# Side-chain swaps in a nanobody against a YdhG-like protein

The target is a YdhG-like domain-containing protein from Bacteroidota.

Target sequence: MKSTDVFELVIQDFSEEIKNIAREIRNLVYKVFPEAVEVVWITQKNIGFGTGSKKKTEHFCWLMPATNHVTFGFNYGAELPDPKNLLEGTGKLFRHCKIKSIAALDNPDLIKLLKYATTYRVPTNK

Starting nanobody, numbered sequentially along the chain: EVQLVESGGGLVQAGGSLRLSCVASGINISTSGMAWYRQPPGNERDWVATIIEDRIGYADSVKGRFTVSRDNAKNTLYLQMNSLEPEDTATYYCWDLDTDIWGQGTLVTVSS

Backbone model:
């Protein structure tokens, strides 16, 4: 029986609430883009998603658990349409939102941002 | 071809109730995420309610007053709106996650 999941190893020391938020963000990414390629940076506690494994050219979003929230980020977030101003951050391209409950993932405006991100400035996964 | 058709809008007095329908064709709503939005006159389209698989979410402004549901046999999404207020006046749209398709909308007017 295979039970090892590097994603689960990264989040294992966080509270059950934070683990559940992280899992639900991951589930949402795969629901929106079933062919997502997941890359885990264990030291940074960062999980990236893309059309391929190359962060600089193929990733469109990431998540990073924290004590009281899970950061849900978008690699090209500054350029995504965000009419509801869900994203924050001061970087050139990176933007994020702090997900403090699973209920925040029910907002379809966030889901639309993710859908746009999966095709924006990333190559097609063929 | 995917189509979403809203109906059930109309004029209602404050405190009243109304039930909206969104009939879908070309998709199976039982396996899709769906949402209701509303657009008040002169304003942007705002989220109202979402149903994705077994999870249901509401915007704070309607929580406790509105209920989203679906009838898979009729391929229809519903929005039950109770305790209506003039601020609920808007054109109501249904939206499908998988196809990113909108309906044409149904107007709800709540008079004081």
């Amino acid at each position: 029986m295979k039970s090892t999941d590097v994603f689960e190893l990264v989040i294992q020391d966080f509270s059950e609430e934070i683990k559940n938020i992280a899992r639900e963000i991951r589930n949402l990414v795969y629901k929106v883009f079933p062919e997502a390629v997941e890359v885990v940076w264990i030291t940074q506690k960062n999980i990236g998603f893309g059309t391929g494994s190359k962060k600089k050219t193929e990733h469109f979003c990431w998540l990073m658990p924290a004590t009281n929230h899970v950061t849900f980020g978008f690699n090209y977030g500054a350029e995504l349409p965000d009419p509801k101003n869900l994203l924050e951050g001061t970087g050139k391209l990176f933007r994020h939102c702090k997900i403090k409950s699973i209920a925040a993932l029910d907002n379809p405006d966030l889901i639309k941002l993710l859908k746009y991100a999966t095709t924006y400035r990333v190559p097609t996964n063929k | 071809e995917v189509q979403l058709v809203e109906s059930g809008g109309g004029l209602v007095q404050a405190g009243g109730s109304l039930r909206l329908s969104c009939v879908a064709s070309g998709i199976n709503i039982s396996t899709s995420g769906m949402a209701w939005y509303r657009q008040p006159p002169g304003n942007e389209r705002d989220w109202v309610a979402t149903i994705i698989e077994d999870r249901i979410g509401y915007a704070d402004s309607v929580k406790g007053r509105f209920t989203v549901s679906r009838d898979n046999a009729k391929n229809t999404l519903y929005l039950q709106m109770n305790s209506l207020e003039p601020e609920d006046t808007a054109t109501y749209y249904c939206w499908d996650l998988d196809t990113d398709i909108w309906g044409q909308g149904t107007l709800v007017t709540v008079s004081s």

All structures and binding effects described here come from computation rather than measurement.

## CDR1, CDR2 and the target helices

When introduced together into the starting binder, p.Ser32Asn in CDR1 and p.Glu53Gln in CDR2 improve predicted binding. Position 32 has no lasting target contact in either form, and position 53 only grazes target Lys31, so local contacts do not explain the gain. Elsewhere, binder Trp47 gains a hydrogen bond to target Asn107, binder Thr50 meets target Pro108, and binder Asp98 forms a backbone hydrogen bond with target Lys115. This variant becomes the working design.

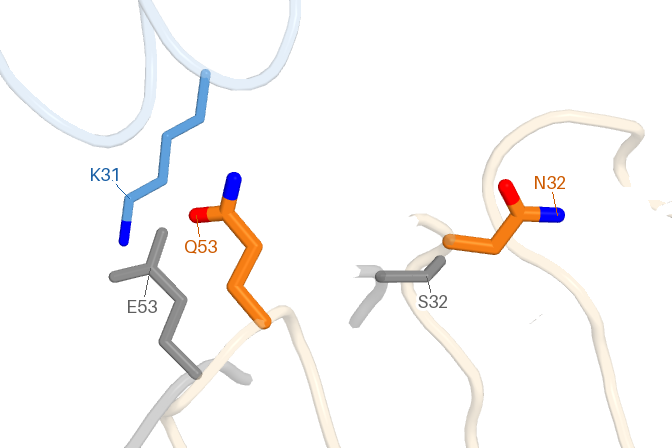
The p.Ser32Asn and p.Glu53Gln swaps with target Lys31, showing old side chains in gray, new ones in orange and target residues in blue. Here and below, any dashes link polar atoms that lie close in one sampled model; the text goes by what most predictions agree on, which may be fewer bonds.

The interface after p.Ala35Tyr and p.Arg55Val is predicted to be far less stable, and no reliable binding pose emerges. In the working design, Ala35 rests against target Pro108, while Arg55 forms a salt bridge with target Asp106 and a hydrogen bond to the backbone of target Ile102. Tyrosine may crowd the proline, and valine cannot supply either polar interaction. Neither swap is kept.

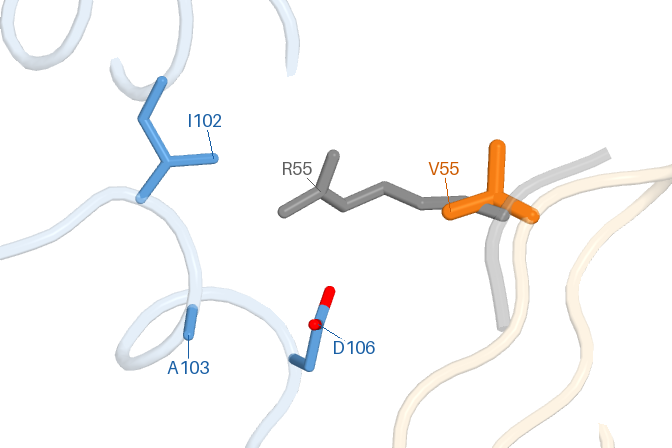
The p.Arg55Val swap overlaid on the earlier pose, with target Ile102, Ala103 and Asp106.

For the variant combining p.Gly57Ile and p.Asp100Thr, modelled binding deteriorates sharply, leaving no convincing complex. Binder Gly57 had brushed target Asp106, and binder Asp100, in CDR3, had paired with target Lys112. A branched hydrocarbon may fit poorly beside the target carboxylate, and threonine gives up a complementary charge. Either could be responsible, and both are discarded.

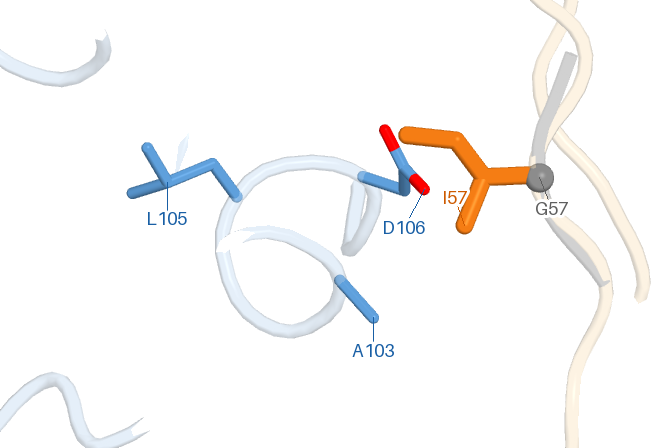
The p.Gly57Ile swap overlaid on the earlier pose, with target Ala103, Leu105 and Asp106.

## CDR3 and the helix bearing target Ile111

Following p.Leu97Ile, the binder is expected to bind far more weakly and cannot be placed with confidence. Its original leucine lies against target Ile111. Isoleucine is the same size and similarly hydrophobic but branches closer to the backbone, which suggests that this site is sensitive to shape. Leu97 stays.

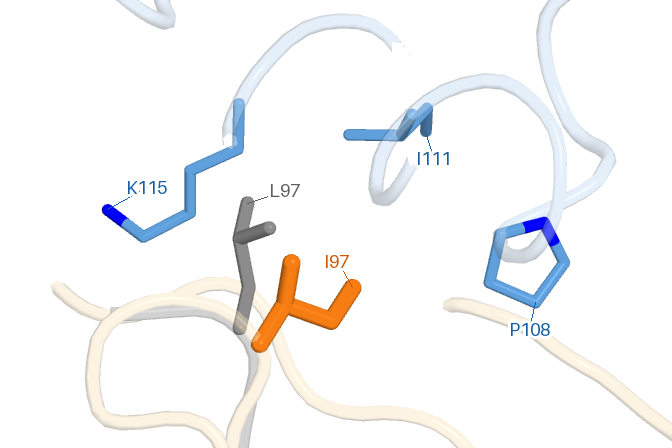
The p.Leu97Ile swap on the earlier pose, with target Pro108, Ile111 and Lys115.

When introduced into the working design, p.Leu97Tyr and p.Asp100Glu severely impair predicted binding, and the pose becomes uncertain. The swaps replace the binder's contacts with target Ile111 and Lys112, respectively. Because glutamate preserves the negative charge, the bulky tyrosine is the likelier cause, although this variant does not separate them. The pair is dropped.

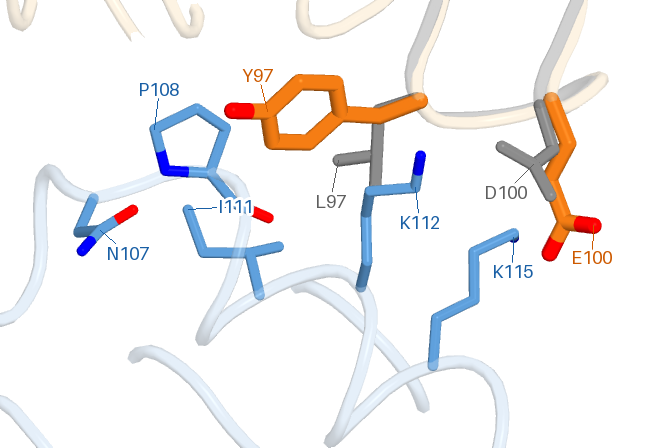
The p.Leu97Tyr and p.Asp100Glu swaps on the earlier pose, with target Pro108, Ile111, Lys112 and Lys115.

## Polar contacts of CDR2 and CDR3

The modelled interface after p.Gln53Asp and p.Gly57Asn is plausibly more stable. Two glancing contacts become specific: binder Asp53 forms a salt bridge with target Lys31, and binder Asn57 hydrogen-bonds to target Asp106. Binder Ile52 and Asp100 also gain contact with target Asp106 and Lys115, respectively.

These gains apparently outweigh several costs. Binder Asp53 sits near the like-charged target Glu24, binder Trp47 loses its packing against target Asp106 and Asn107, and binder Thr50 loses a hydrogen bond to the target backbone. Both swaps enter the working design, with their separate contributions unresolved.

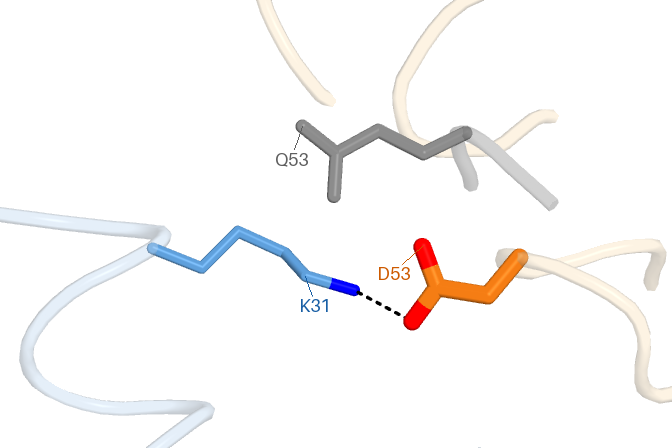
The p.Gln53Asp swap beside target Lys31.

For the p.Asn32Gln and p.Arg55Lys variant, computed binding deteriorates greatly, with no dependable pose. Binder Asn32 has no steady partner, whereas binder Arg55 bridges target Glu24 and Asp106 and leans on target Ile102. Lysine keeps the charge but may lack the reach and broad hydrogen-bonding head needed to span both acids. An effect of position 32 cannot be excluded, and neither swap is retained.

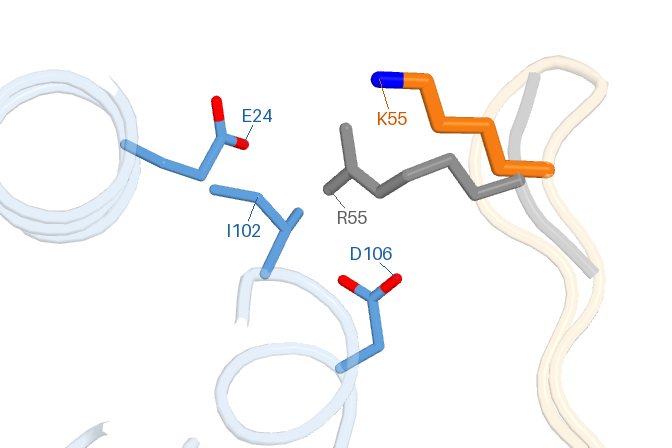
The p.Arg55Lys swap on the earlier pose, with target Glu24, Ile102 and Asp106.

Following p.Arg55Leu and p.Asn57Ile, the binder is predicted to bind much more weakly and finds no well-defined position. Hydrocarbon side chains can reproduce neither the arginine's salt bridges nor the asparagine's hydrogen bond to target Asp106, so this acidic patch probably loses its polar partners. The working design stands.

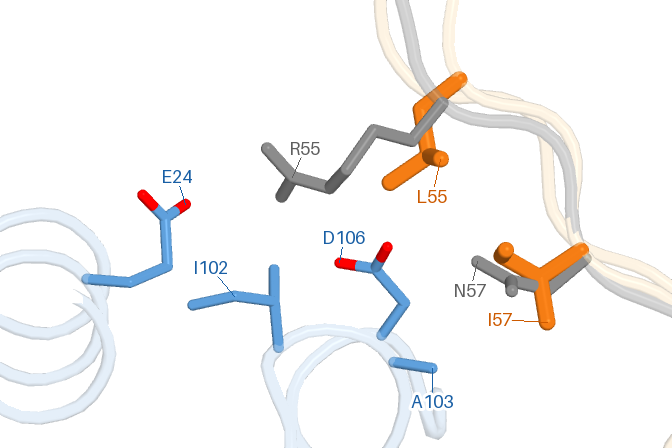
The p.Arg55Leu and p.Asn57Ile swaps on the earlier pose, with target Glu24, Ile102, Ala103 and Asp106.

When introduced into CDR3, p.Thr99Asn and p.Asp100Arg greatly impair predicted binding and change the pose. Binder position 99 has no stable contact before or after. Binder Asp100 had engaged target Lys112 and Lys115, whereas Arg100 lies against target Phe33 and Thr119 and hydrogen-bonds to target Thr118. Repulsion from the lysines plausibly drives the shift, and the variant is set aside.

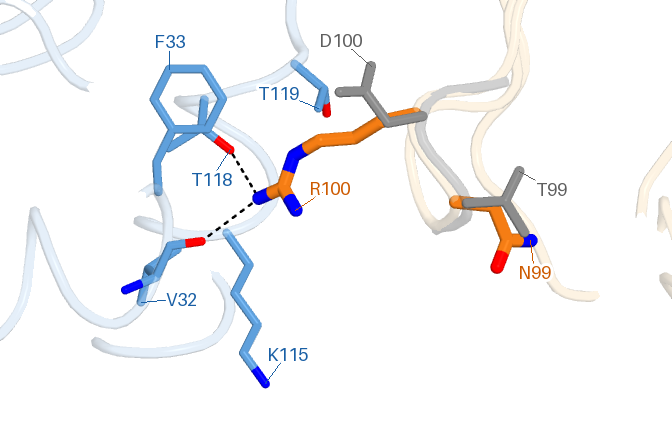
The p.Thr99Asn and p.Asp100Arg swaps, with the old binder overlaid on the new pose, beside target Phe33, Lys115, Thr118 and Thr119.

## The surface around target Asp106 and Pro108

The interface after p.Thr50Leu in CDR2 is predicted to be more stable. Threonine touches only target Pro108, while leucine also reaches target Asp106 and Ile111, probably filling the space more completely. Binder Ile52 shifts from target Asp106 to Lys31, and binder Arg55 gains packing against target Glu24. Binder Asn57 trades its hydrogen bond to the target Asp106 side chain for one to the target backbone at Ala103. Leu50 is carried forward.

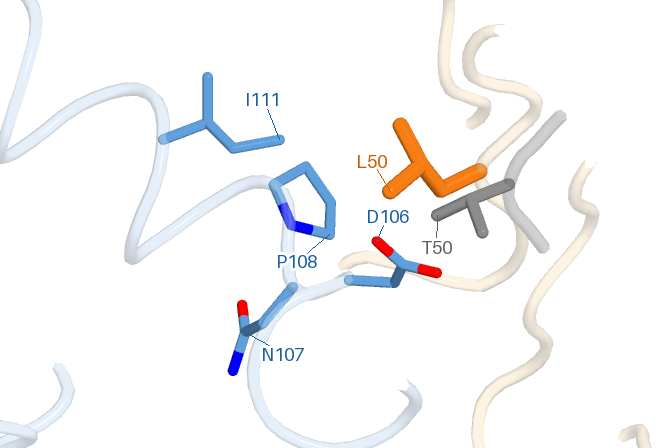
The p.Thr50Leu swap with target Asp106, Asn107, Pro108 and Ile111.

For the p.Trp95Phe variant, predicted binding deteriorates. This CDR3 tryptophan spans target Pro108 and Lys112, but the smaller ring reaches only the lysine. Binder Leu97 picks up contact with the proline, and binder Asp100 switches its salt bridge from target Lys112 to Lys115. These adjustments seem not to replace the broad indole surface, so Trp95 remains.

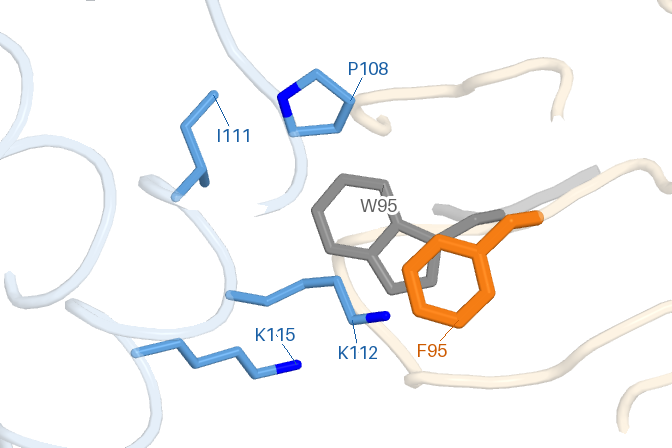
The p.Trp95Phe swap with target Pro108, Ile111, Lys112 and Lys115.

Following p.Asn57Asp, the binder is expected to bind far more weakly, and no trustworthy pose is found. In the working design, Asn57 rests on target Asp106 and hydrogen-bonds to the target backbone there and at Ala103. Aspartate has almost the same shape, but it lacks the amide's donor group and would probably be repelled by the neighbouring acid. The swap is rejected.

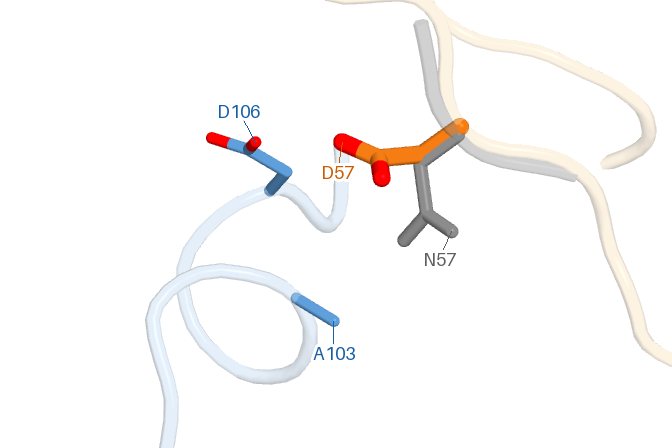
The p.Asn57Asp swap on the earlier pose, with target Ala103 and Asp106.

When introduced into this binder, p.Leu50Tyr severely impairs computed binding and leaves the arrangement of the complex in doubt. Leucine fits among target Asp106, Pro108 and Ile111. Taken with the threonine result, this suggests a space that rewards a medium aliphatic side chain but cannot accommodate a rigid phenol ring. Leu50 is retained.

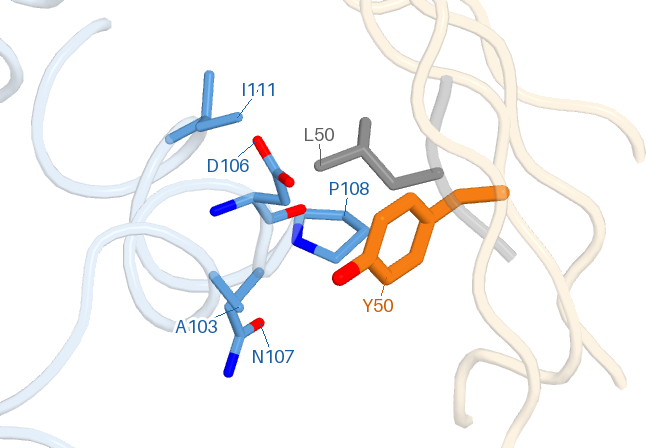
The p.Leu50Tyr swap with target Ala103, Asp106, Pro108 and Ile111.

The modelled interface after p.Asn57Phe is plausibly much less stable. Phenylalanine still touches target Asp106, but the hydrogen bonds to the target backbone disappear, and binder Arg55 loses its packing against target Glu24 and Ile102. Bulk appears to be a poor substitute for the amide, and Asn57 stays.

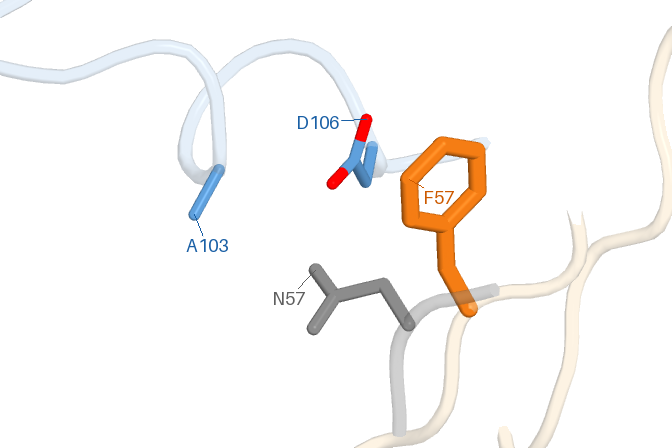
The p.Asn57Phe swap with target Ala103 and Asp106.

For the p.Arg55Thr and p.Asn57Leu variant, binding is predicted to deteriorate steeply, with no credible pose. Short, neutral threonine cannot form salt bridges with target Glu24 and Asp106, and a leucine side chain cannot hydrogen-bond to the target backbone. Both losses may contribute, and the working design is unchanged.

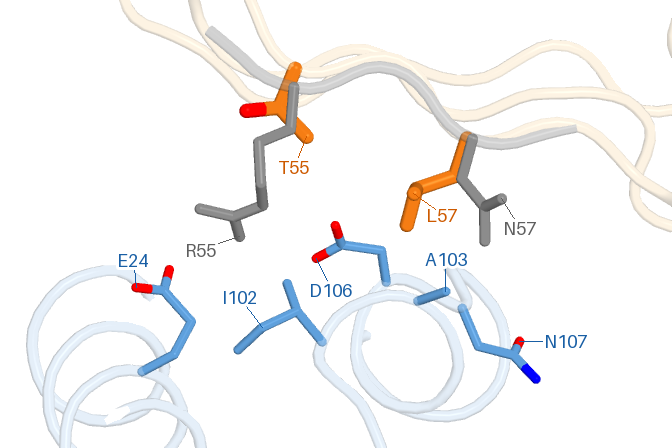
The p.Arg55Thr and p.Asn57Leu swaps on the earlier pose, with target Glu24, Ile102, Ala103 and Asp106.

## The lysines of the target helices

Following p.Asp98Asn and p.Asp100Trp, the binder is predicted to bind more weakly. Binder position 98 keeps its backbone hydrogen bond with target Lys115. Binder Trp100 spreads across target Lys112, Lys115 and Tyr116 but forfeits the salt bridge. The wider contact may not compensate for removing negative charge beside these lysines, and neither swap is kept.

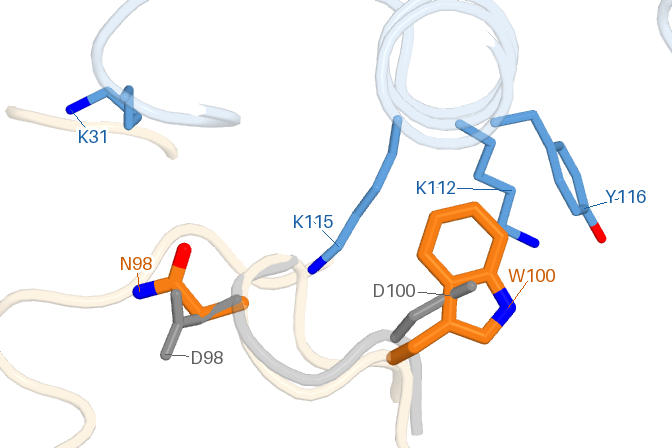
The p.Asp98Asn and p.Asp100Trp swaps with target Lys31, Lys112, Lys115 and Tyr116.

When introduced together, p.Leu97Arg and p.Asp98Asn greatly impair modelled binding, and the binder cannot be reliably positioned. Both original residues make backbone hydrogen bonds with target Lys115, and the leucine also covers target Ile111. Putting a charge on that hydrophobic contact while making CDR3 more positive is probably unfavorable among the target's lysines. The variant is discarded.

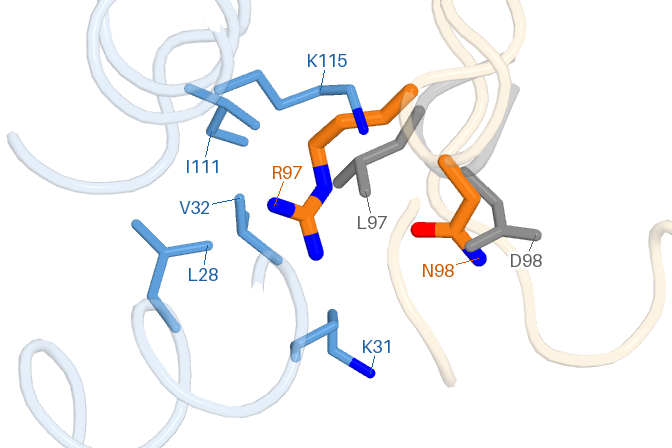
The p.Leu97Arg and p.Asp98Asn swaps on the earlier pose, with target Leu28, Lys31, Val32, Ile111 and Lys115.

The interface after p.Asp100Glu alone is predicted to be about as stable as before. Glutamate keeps contact with target Lys115 but loses the salt bridge to target Lys112, so nearby negative charge may matter more than that particular pairing. The result also points to tyrosine at binder position 97 as the main liability in the earlier double swap. The working design keeps Asp100.

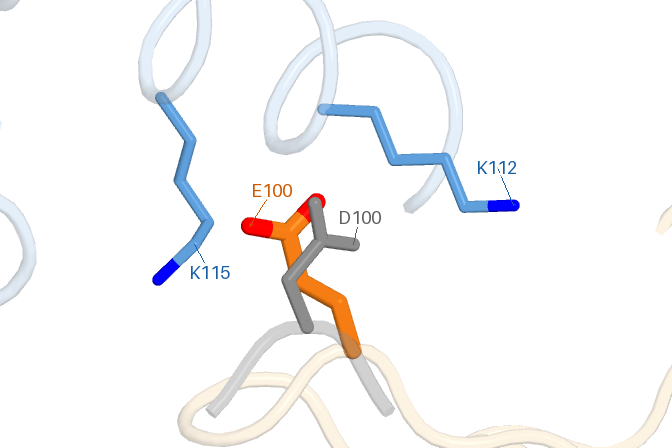
The p.Asp100Glu swap with target Lys112 and Lys115.

For the p.Ile52Lys variant in CDR2, computed binding deteriorates. Isoleucine lies along target Lys31, whereas the new lysine pairs with target Glu24 and touches target Ile111. Meanwhile, target Lys31 exchanges its salt bridge with binder Asp53 for one with binder Asp98. The new pairings seem to be worth less than the arrangement they disrupt, and Ile52 stays.

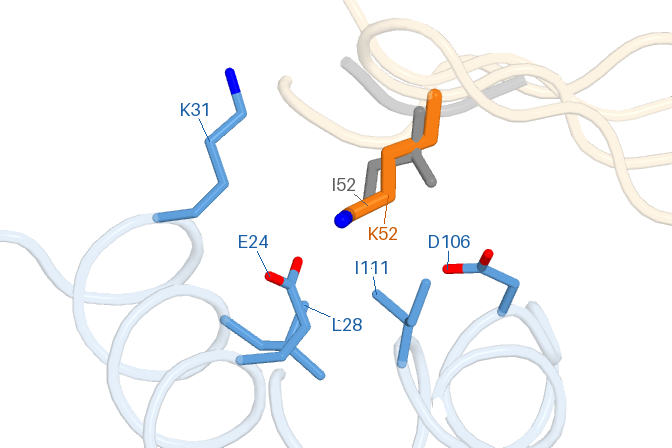
The p.Ile52Lys swap with target Glu24, Leu28, Lys31, Asp106 and Ile111.

## The interface as a whole

The best design carries p.Ser32Asn, p.Thr50Leu, p.Glu53Asp (by way of glutamine) and p.Gly57Asn. Its interface is modelled with confidence, and its predicted binding is far better than that of the starting nanobody.

Final sequence: EVQLVESGGGLVQAGGSLRLSCVASGINISTNGMAWYRQPPGNERDWVALIIDDRINYADSVKGRFTVSRDNAKNTLYLQMNSLEPEDTATYYCWDLDTDIWGQGTLVTVSS

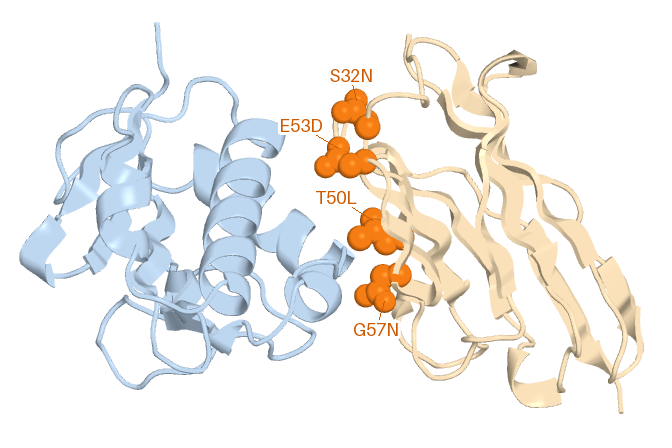
The final complex, with the target in pale blue, the binder in pale orange and side chains that differ from the start as orange spheres.

The predictions favor a closely fitted hydrophobic centre over target Pro108 and Ile111, supplied by binder Leu50, Trp95 and Leu97. Binder Ala35, Tyr37 and Trp47 also surround the proline. The framework contacts, never varied here, include salt bridges from binder Glu44 and Asp46 to target Lys84 and the packing of binder Trp102 against target Lys112.

Around that centre, the predictions favor complementary polar groups. These are arginine at binder position 55 between target Glu24 and Asp106, a neutral amide at 57 for the target backbone, aspartate at 53 facing target Lys31, and either acidic residue at 100 near target Lys112 and Lys115. The evidence for Arg55 and Asp53 comes only from paired swaps.

The same results argue against tyrosine at binder position 50, a smaller ring at 95, reshaping Leu97, acidic or hydrophobic residues at 57, and added positive charge at 52 or in CDR3. Even conservative swaps can carry a large predicted cost, so a side chain appears to need the shape as well as the chemistry that its site favors.